# Shaping a minibinder against LafD

The starting design is a helical, 92-residue minibinder that lies against helices of its target, LafD from Photobacterium.

Target sequence: MVSMPKVSPQTLRQLANQLQAATRDENWQAVKQLDLQLRPILLAYRTIPHSSVLEAELAKLKQGHQLAYSALSTARDKVKQHIDSAPEQKERILAYQLAMDME

Starting design: MELEEAIEEVKRLLEVVREDPNIDPYEVLRSLLEILDDYEDVLNSMILMNYVTAYMDVDKAIESGKSPEEIREILIKYLEEILEELEELAKQ

Modelled complex:
């Protein structure tokens, strides 16, 4: 089973840093893969006592996940703006083509 | 509105795309976004990631001059993936 590795606080930090970098780069496939890796790890940590070091790394990871969601929501809004303008662009192209044909 | 209703609306959209060889891909993407926005309470990051990726792939395919059939196949792929993710969410 390759999906359930034991992890240290250092490994959690590395994963959090990777999530932040993937989010900054808008690499949504990487964000998806990191999310899939993190879910079983986070479930495992629900059942053990948290040291102050572990709690800090979990807080950083939670913040990184929130930032990824915000960035993704912004990307969705940009897509919505483009899609909302597409019928208008088609109308301009058609009008141009009709004007060319009449010449 | 319930997650099961979102699943049924995505299924309906998928059938429209499968049956209409001249479907406007941006209209499909607009309809899908409206479905997902109506059910935002149940939306997770994986579904939204698939939606944004679907737009990127369709937009790139249109820019590169892919055929309408090729573009429809991209839409079908992502609609099926989003449907799968919605159905898995419904099991929880």
């Amino acid at each position: 089973m390759v999906s359930m590795p034991k992890v240290s606080p250092q490994t959690l930090r590395q994963l959090a840093n990777q999530l932040q970098a993937a989010t900054r780069d808008e690499n949504w496939q990487a964000v998806k893969q990191l999310d899939l890796q993190l879910r079983p790890i986070l479930l495992a940590y629900r059942t053990i006592p948290h040291s102050s070091v572990l709690e800090a790394e979990l807080a950083k990871l939670k913040q990184g996940h929130q930032l990824a969601y915000s960035a993704l929501s912004t990307a969705r809004d940009k897509v919505k703006q483009h899609i909302d303008s597409a019928p208008e662009q088609k109308e301009r192209i058609l009008a141009y083509q009709l004007a060319m044909d009449m010449e | 509105m319930e997650l099961e209703e979102a699943i049924e609306e995505v299924k309906r959209l998928l059938e429209v795309v499968r049956e209409d060889p001249n479907i406007d891909p941006y209209e499909v993407l607009r309809s899908l976004l409206e479905i997902l926005d109506d059910y935002e309470d149940v939306l997770n990051s994986m579904i939204l990631m698939n939606y944004v990726t679907a737009y990127m792939d369709v937009d790139k395919a249109i820019e590169s001059g892919k055929s309408p059939e090729e573009i429809r196949e991209i839409l079908i792929k992502y609609l099926e993936e989003i449907l799968e993710e919605l159905e898995e969410l419904a099991k929880q």

Binder helix 3 supplies most of the interface, running from target K32, L36 and Y69 past L72 to V79, H82 and I83. Helix 2 lies alongside, against target R76, K80 and I83, while helix 4 adds a salt bridge from E85 to target K32. Every structure and binding effect described here is computed, not measured.

Each trial alters the baseline, the best design so far. Substitutions are always in the binder, and target residues are marked as such.

## Trial 1

What does L48V do in helix 3?

Prediction: It ranks about level with the starting design, which remains the baseline. Valine is shorter than leucine but still rests against target L72 and R76, so either seems to serve.

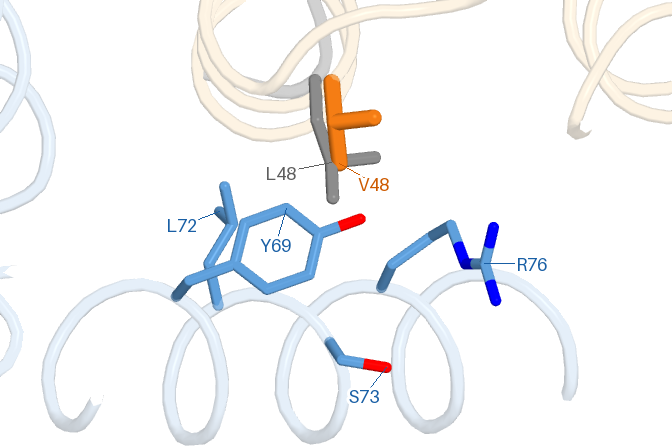
L48V near target L72 and R76, with the old side chain gray, the new one orange and target residues blue. Throughout, dashed lines are the polar contacts of just the one model drawn; the text follows the consensus of the predictions, so the two can differ.

## Trial 2

How does V52M+E85D fare?

Prediction: The pair ranks higher and becomes the baseline. In helix 3, M52 keeps valine's contacts with target A75 and R76 and trades target L72 for W28 and V79. Binder Y51 leaves target V79, and the shorter D85 loses the salt bridge to target K32. Methionine's flexible, nonpolar reach is the likelier benefit, though neither substitution is tested alone.

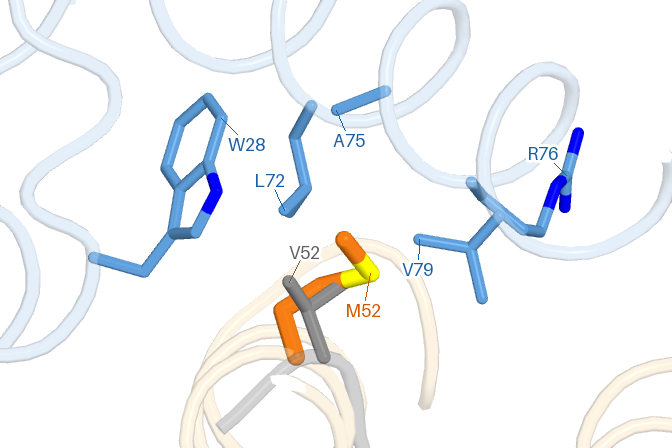
V52M among target W28, L72, A75, R76 and V79.

## Trial 3

What follows from R30E+N50L+Y55M?

Prediction: The variant ranks far worse, with no reliable pose. In the baseline, R30 pairs with target D84, N50 hydrogen-bonds to target K32, and Y55 to target H82. Reversing the charge and removing both polar groups could undo all of these.

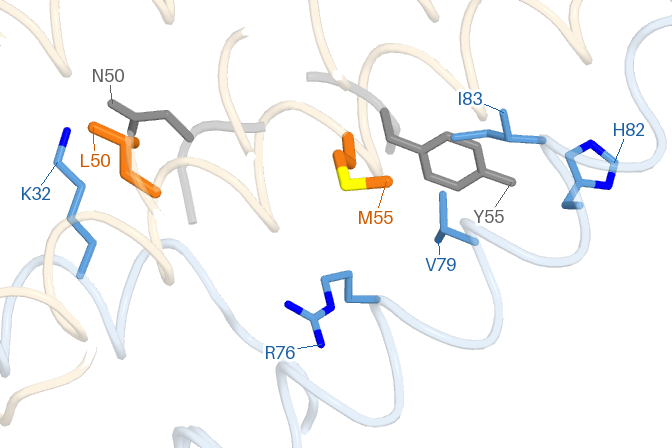
Y55M and N50L with target K32, V79, H82 and I83.

## Trial 4

Does D24S+L29N+L48F change the ranking?

Prediction: It falls far below the baseline and cannot be placed confidently. Loop residue D24 has no stable contact, and L29 only grazes target I83. Phenylalanine may crowd target L72 and R76, where leucine and valine both fit, or polar N29 may unsettle helix 2.

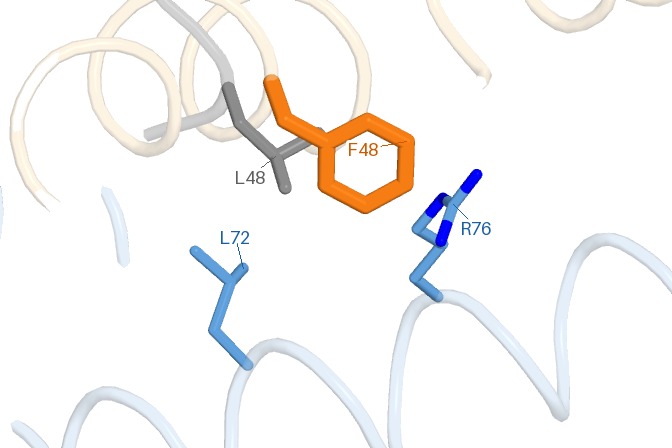
L48F beside target L72 and R76.

## Trial 5

What is the effect of M56Q in helix 3?

Prediction: The design is predicted to bind much more tightly and becomes the baseline. Methionine only brushes target E26 and W28, whereas glutamine's amide hydrogen-bonds to the backbone of target E26. That bond plausibly explains the gain, which comes even as L33 loses contact with target R76.

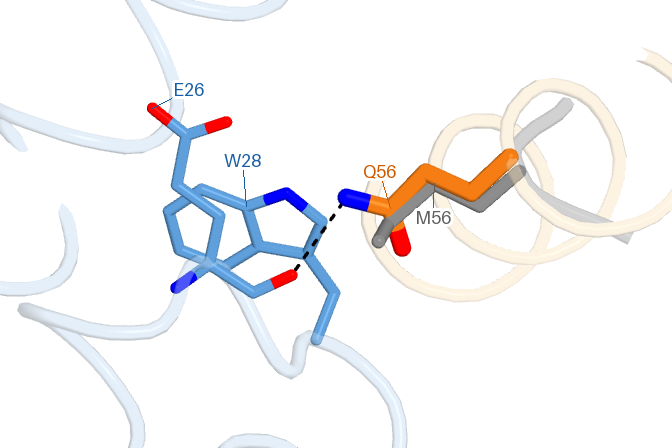
M56Q beside target E26 and W28.

## Trial 6

How does T53L+D59Y+I62W compare?

Prediction: It underperforms badly in silico. L53 presses on target W28 and Q29, which threonine only skims. Farther along helix 3, Y59 newly reaches target I93 and Q97, and W62 target K90. The pose shifts and M49 leaves target Y69, so the added bulk may displace a better fit.

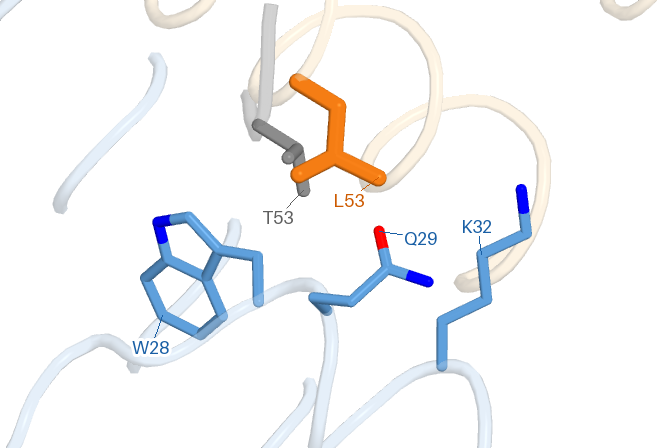
T53L near target W28, Q29 and K32.

## Trial 7

What happens with L33H+L43V+Y55E+D59L?

Prediction: Binding is predicted to be far weaker, and no dependable pose emerges. L43 and D59 have no lasting target contacts, so suspicion falls on replacing L33, which rests on target K80, and Y55. Charged glutamate is probably a poor substitute for a ring covering target V79 and I83.

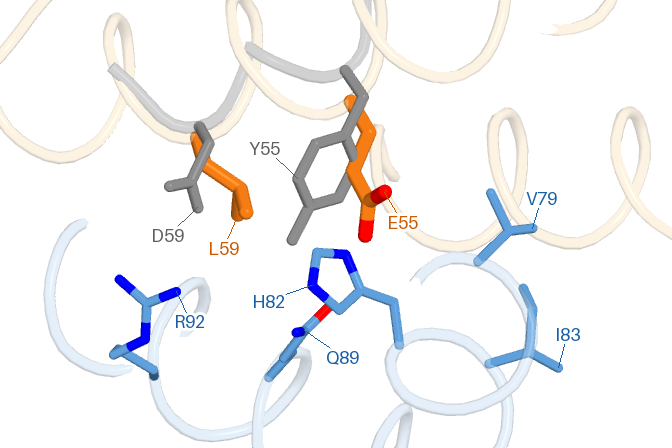
Y55E and D59L with target V79, H82, I83, Q89 and R92.

## Trial 8

Where does L33V+D37E+M52D rank?

Prediction: Far lower, with its placement uncertain. In the baseline, L33 touches target K80, and D37 pairs with target R76 and K80. Their replacements are fairly conservative, while M52D is the likelier problem, bringing a short, charged group to target W28, A75 and V79.

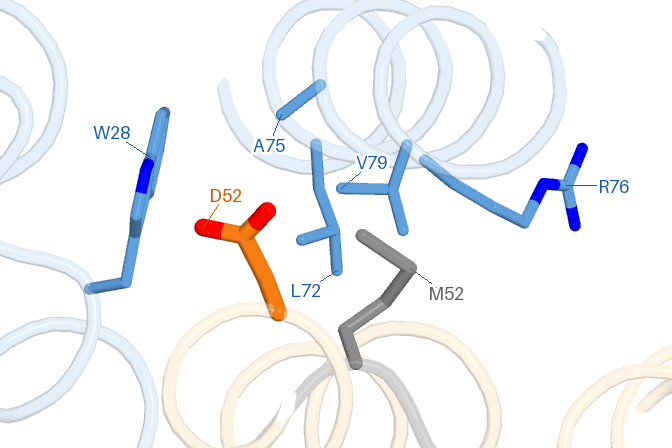
M52D among target W28, A75, R76 and V79.

## Trial 9

What does M46I+M52V+E63K do?

Prediction: It ranks worse than the baseline. I46 keeps target K32 but loses target D35 and L36, V52 retains only target W28, and position 63 stays out of contact. Thinner packing at 52 may be responsible, consistent with trial 2, despite new contacts elsewhere on helix 3.

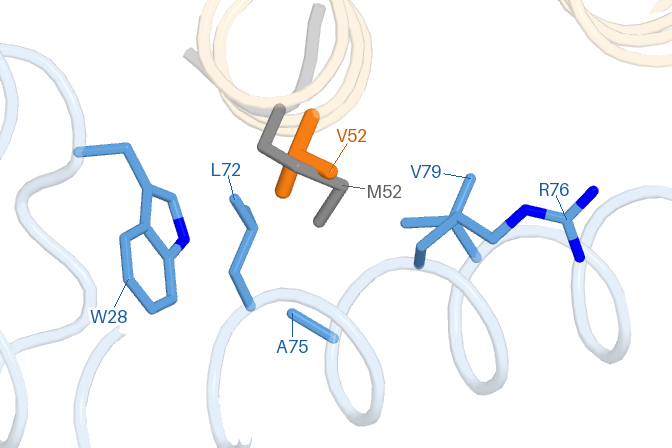
M52V with target W28, A75, R76 and V79.

## Trial 10

How does M1S+D24E+S45G+M46V fare?

Prediction: It outperforms the baseline in silico and replaces it. G45 lightly touches target Y69 and L72, V46 keeps target K32 while losing target D35 and L36, and position 24 leaves target I93. Position 1 stays clear of the target. These mostly reduced contacts do not explain the gain.

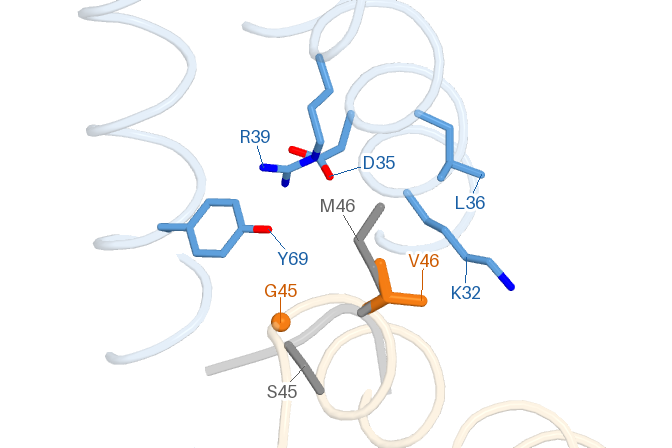
M46V and S45G near target K32, D35, L36 and Y69.

## Trial 11

What comes of Y26H+R30L+M49F+D85V?

Prediction: The design ranks far lower. F49 adds target W28 and D35 to methionine's contacts, and L30 adds target Q89 and I93. However, the pose moves: H26 loses target H82, V46 and V85 lose target K32, and Y55 leaves target I83. The rigid ring at 49 may push helix 3 out of place, though the other substitutions could contribute.

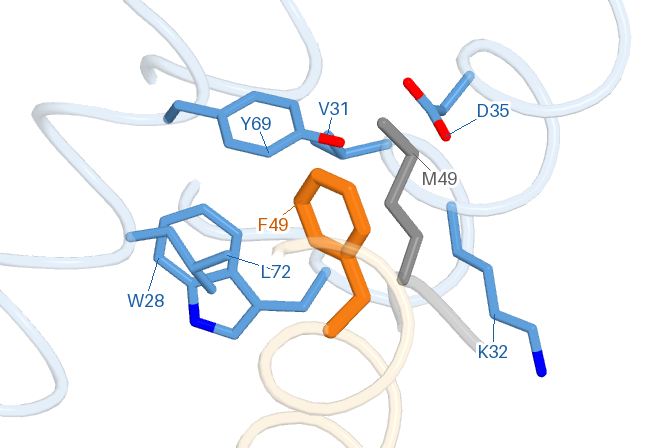
M49F among target W28, V31, K32, D35, Y69 and L72.

## Trial 12

Does N50T+P68K+E88N make a difference?

Prediction: It ranks better and is carried forward as the baseline. T50 keeps asparagine's hydrogen bond to target K32 without packing against it, and D85 now forms a salt bridge to that lysine. Positions 68 and 88 in helix 4 remain off the interface. Better pairing around target K32 may help, but no single substitution can be credited.

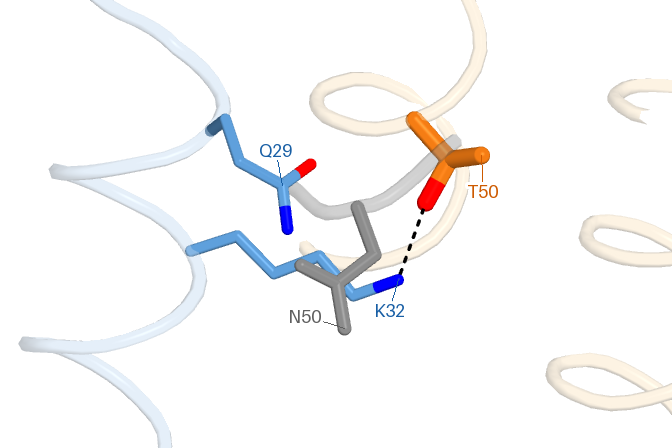
N50T beside target Q29 and K32.

## Trial 13

What about N22S+E34Q+D37P?

Prediction: The ranking is essentially unchanged, and the baseline stays. Positions 22 and 34 have no stable contacts before or after. Proline removes the salt bridges to target R76 and K80, while the pose shifts and R30 hydrogen-bonds to the backbone of target I83, perhaps compensating.

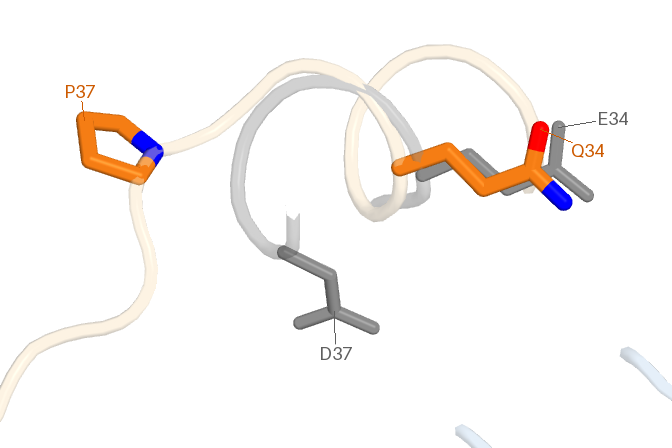
D37P and E34Q, with the old binder laid onto the new pose and no target residue near enough to draw.

## Trial 14

How does E24R+L33S+D37K+T53N compare?

Prediction: It is expected to bind far more weakly. R24 gains a salt bridge to target D101, and N53 adds packing and hydrogen bonding at target Q29. In helix 2, though, S33 loses target K80, and K37 replaces the salt bridges with a positive charge near target R76. Lost packing and repulsion may outweigh the gains.

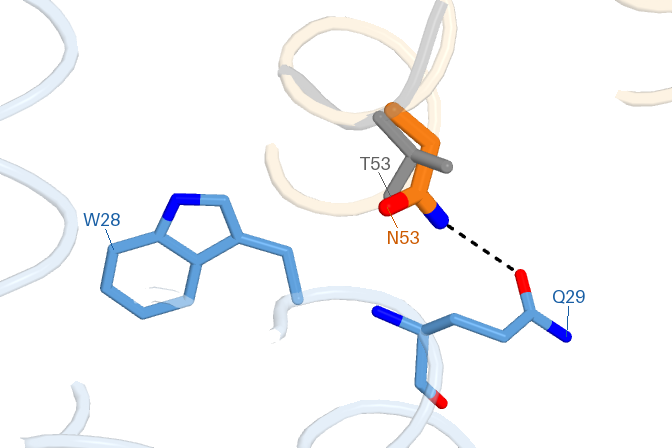
T53N near target W28 and Q29, with the old binder laid onto the new pose.

## Trial 15

What is the effect of E9D+R12K+N22T+M52F?

Prediction: The set underperforms heavily in silico. Positions 9 and 22 stay out of contact, and K12 just grazes target E103. F52 adds target L72 to methionine's contacts, but L48 loses target R76, hinting that the ring crowds its neighbour.

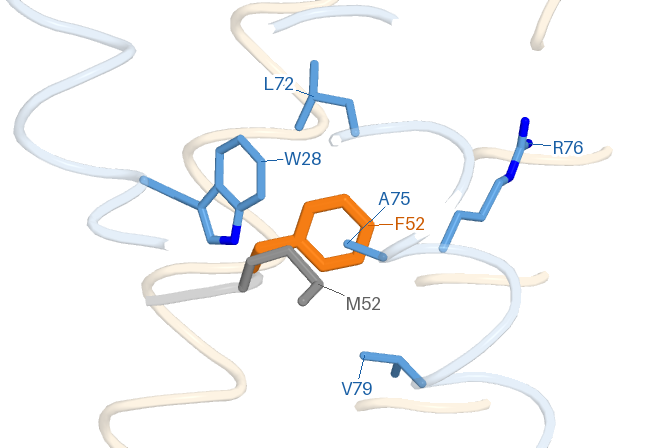
M52F among target W28, L72, A75, R76 and V79.

## Trial 16

What does Y26F do in helix 2?

Prediction: It roughly ties with the baseline and is not kept. Tyrosine brushes target H82 and I83, and phenylalanine only the latter, so the hydroxyl appears to contribute little.

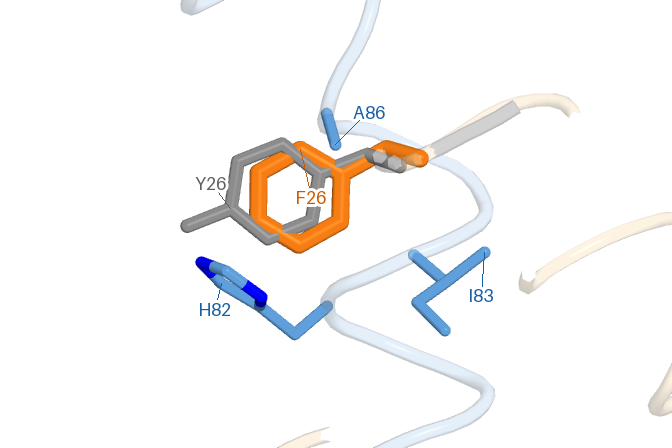
Y26F near target H82, I83 and A86.

## Trial 17

Where does Y26W+L33Y+E34V+D85K rank?

Prediction: Far below the baseline. Y33 adds target R76, but D37 loses its bridge to target K80, W26 loses tyrosine's light contacts, and position 34 still makes none. K85 breaks the bridge to target K32 and may repel it, one plausible cause among several.

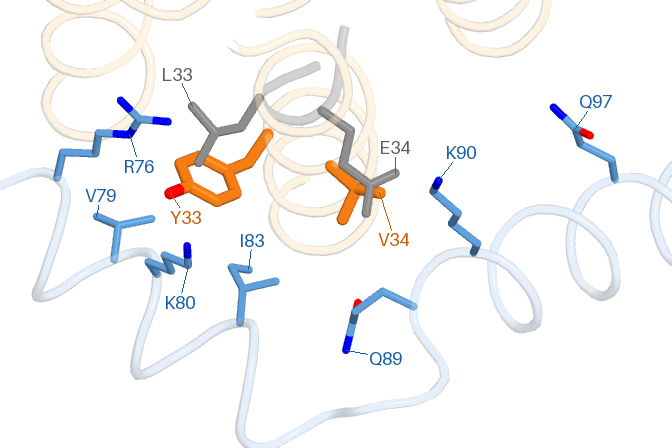
L33Y and E34V with target R76, V79, K80 and I83.

## Trial 18

How does E9D fare alone?

Prediction: It ranks about the same, so the baseline holds. The pose shifts, but neither acid at this helix 1 position engages the target. This suggests that the drop in trial 15 involves its other substitutions.

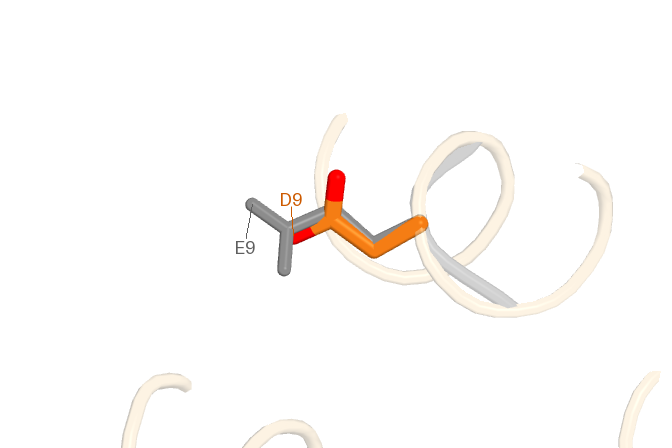
E9D, with the old binder laid onto the new pose and no target residue close enough to show.

## Trial 19

What happens with I23A?

Prediction: The design stays on a par with the baseline and is not adopted. Neither side chain at this loop position holds a target contact, and neighbouring E24 reaches target I93 without evident benefit.

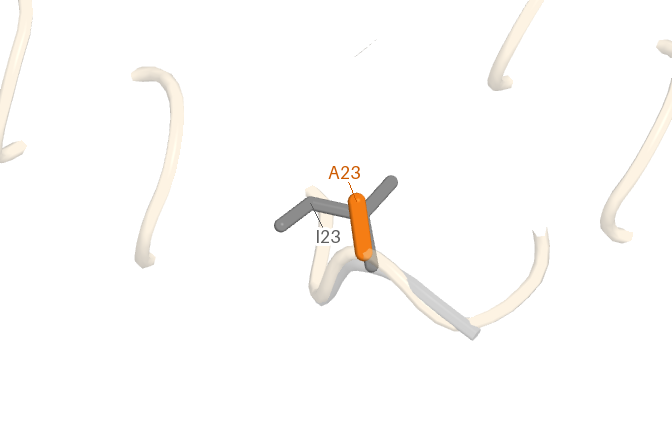
I23A, with the old binder laid onto the new pose and no target residue within drawing range.

## The final design

The best design comes from trial 12 and ranks far above the start, with a confidently predicted interface. It carries M1S+D24E+S45G+M46V+N50T+V52M+M56Q+P68K+E85D+E88N.

Final sequence: SELEEAIEEVKRLLEVVREDPNIEPYEVLRSLLEILDDYEDVLNGVILMTYMTAYQDVDKAIESGKSKEEIREILIKYLEEILEDLENLAKQ

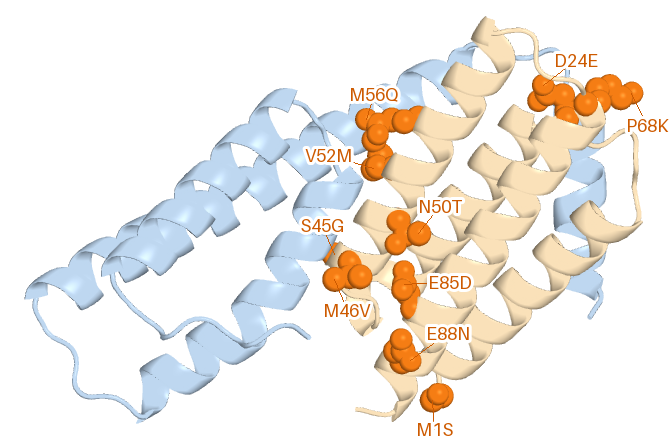
The final complex, with the target pale blue, the binder pale orange and side chains that differ from the start as orange spheres.

## What does LafD want from a binder?

The predictions favor moderately sized, nonaromatic hydrophobic side chains along the middle of helix 3: leucine or valine at 48 against target L72 and R76, methionine at 49 against target V31, Y69 and L72, and methionine at 52 between target W28 and V79. Beyond them, Y55 covers target V79 and I83 and hydrogen-bonds to target H82.

Around this core, they favor matched polar groups. Glutamine at 56, bonding to the backbone of target E26, is the only gain traced to a single substitution. T53 bonds to the backbone of target Q29, while T50, E81 and D85 engage target K32. On helix 2, R30 and L33 rest on target I83 and K80, and D37 pairs with target R76 and K80, although those bridges appear replaceable.

The predictions disfavor designs with aromatic rings at 48, 49 or 52, acids at 52 or 55, lysine at 37 or 85, or added bulk at 53, 59 and 62. These warnings are tentative because all come from combined substitutions. Several such designs gain contacts yet rank far lower, so preserving the fit of helix 3 appears to matter more than touching more of the target.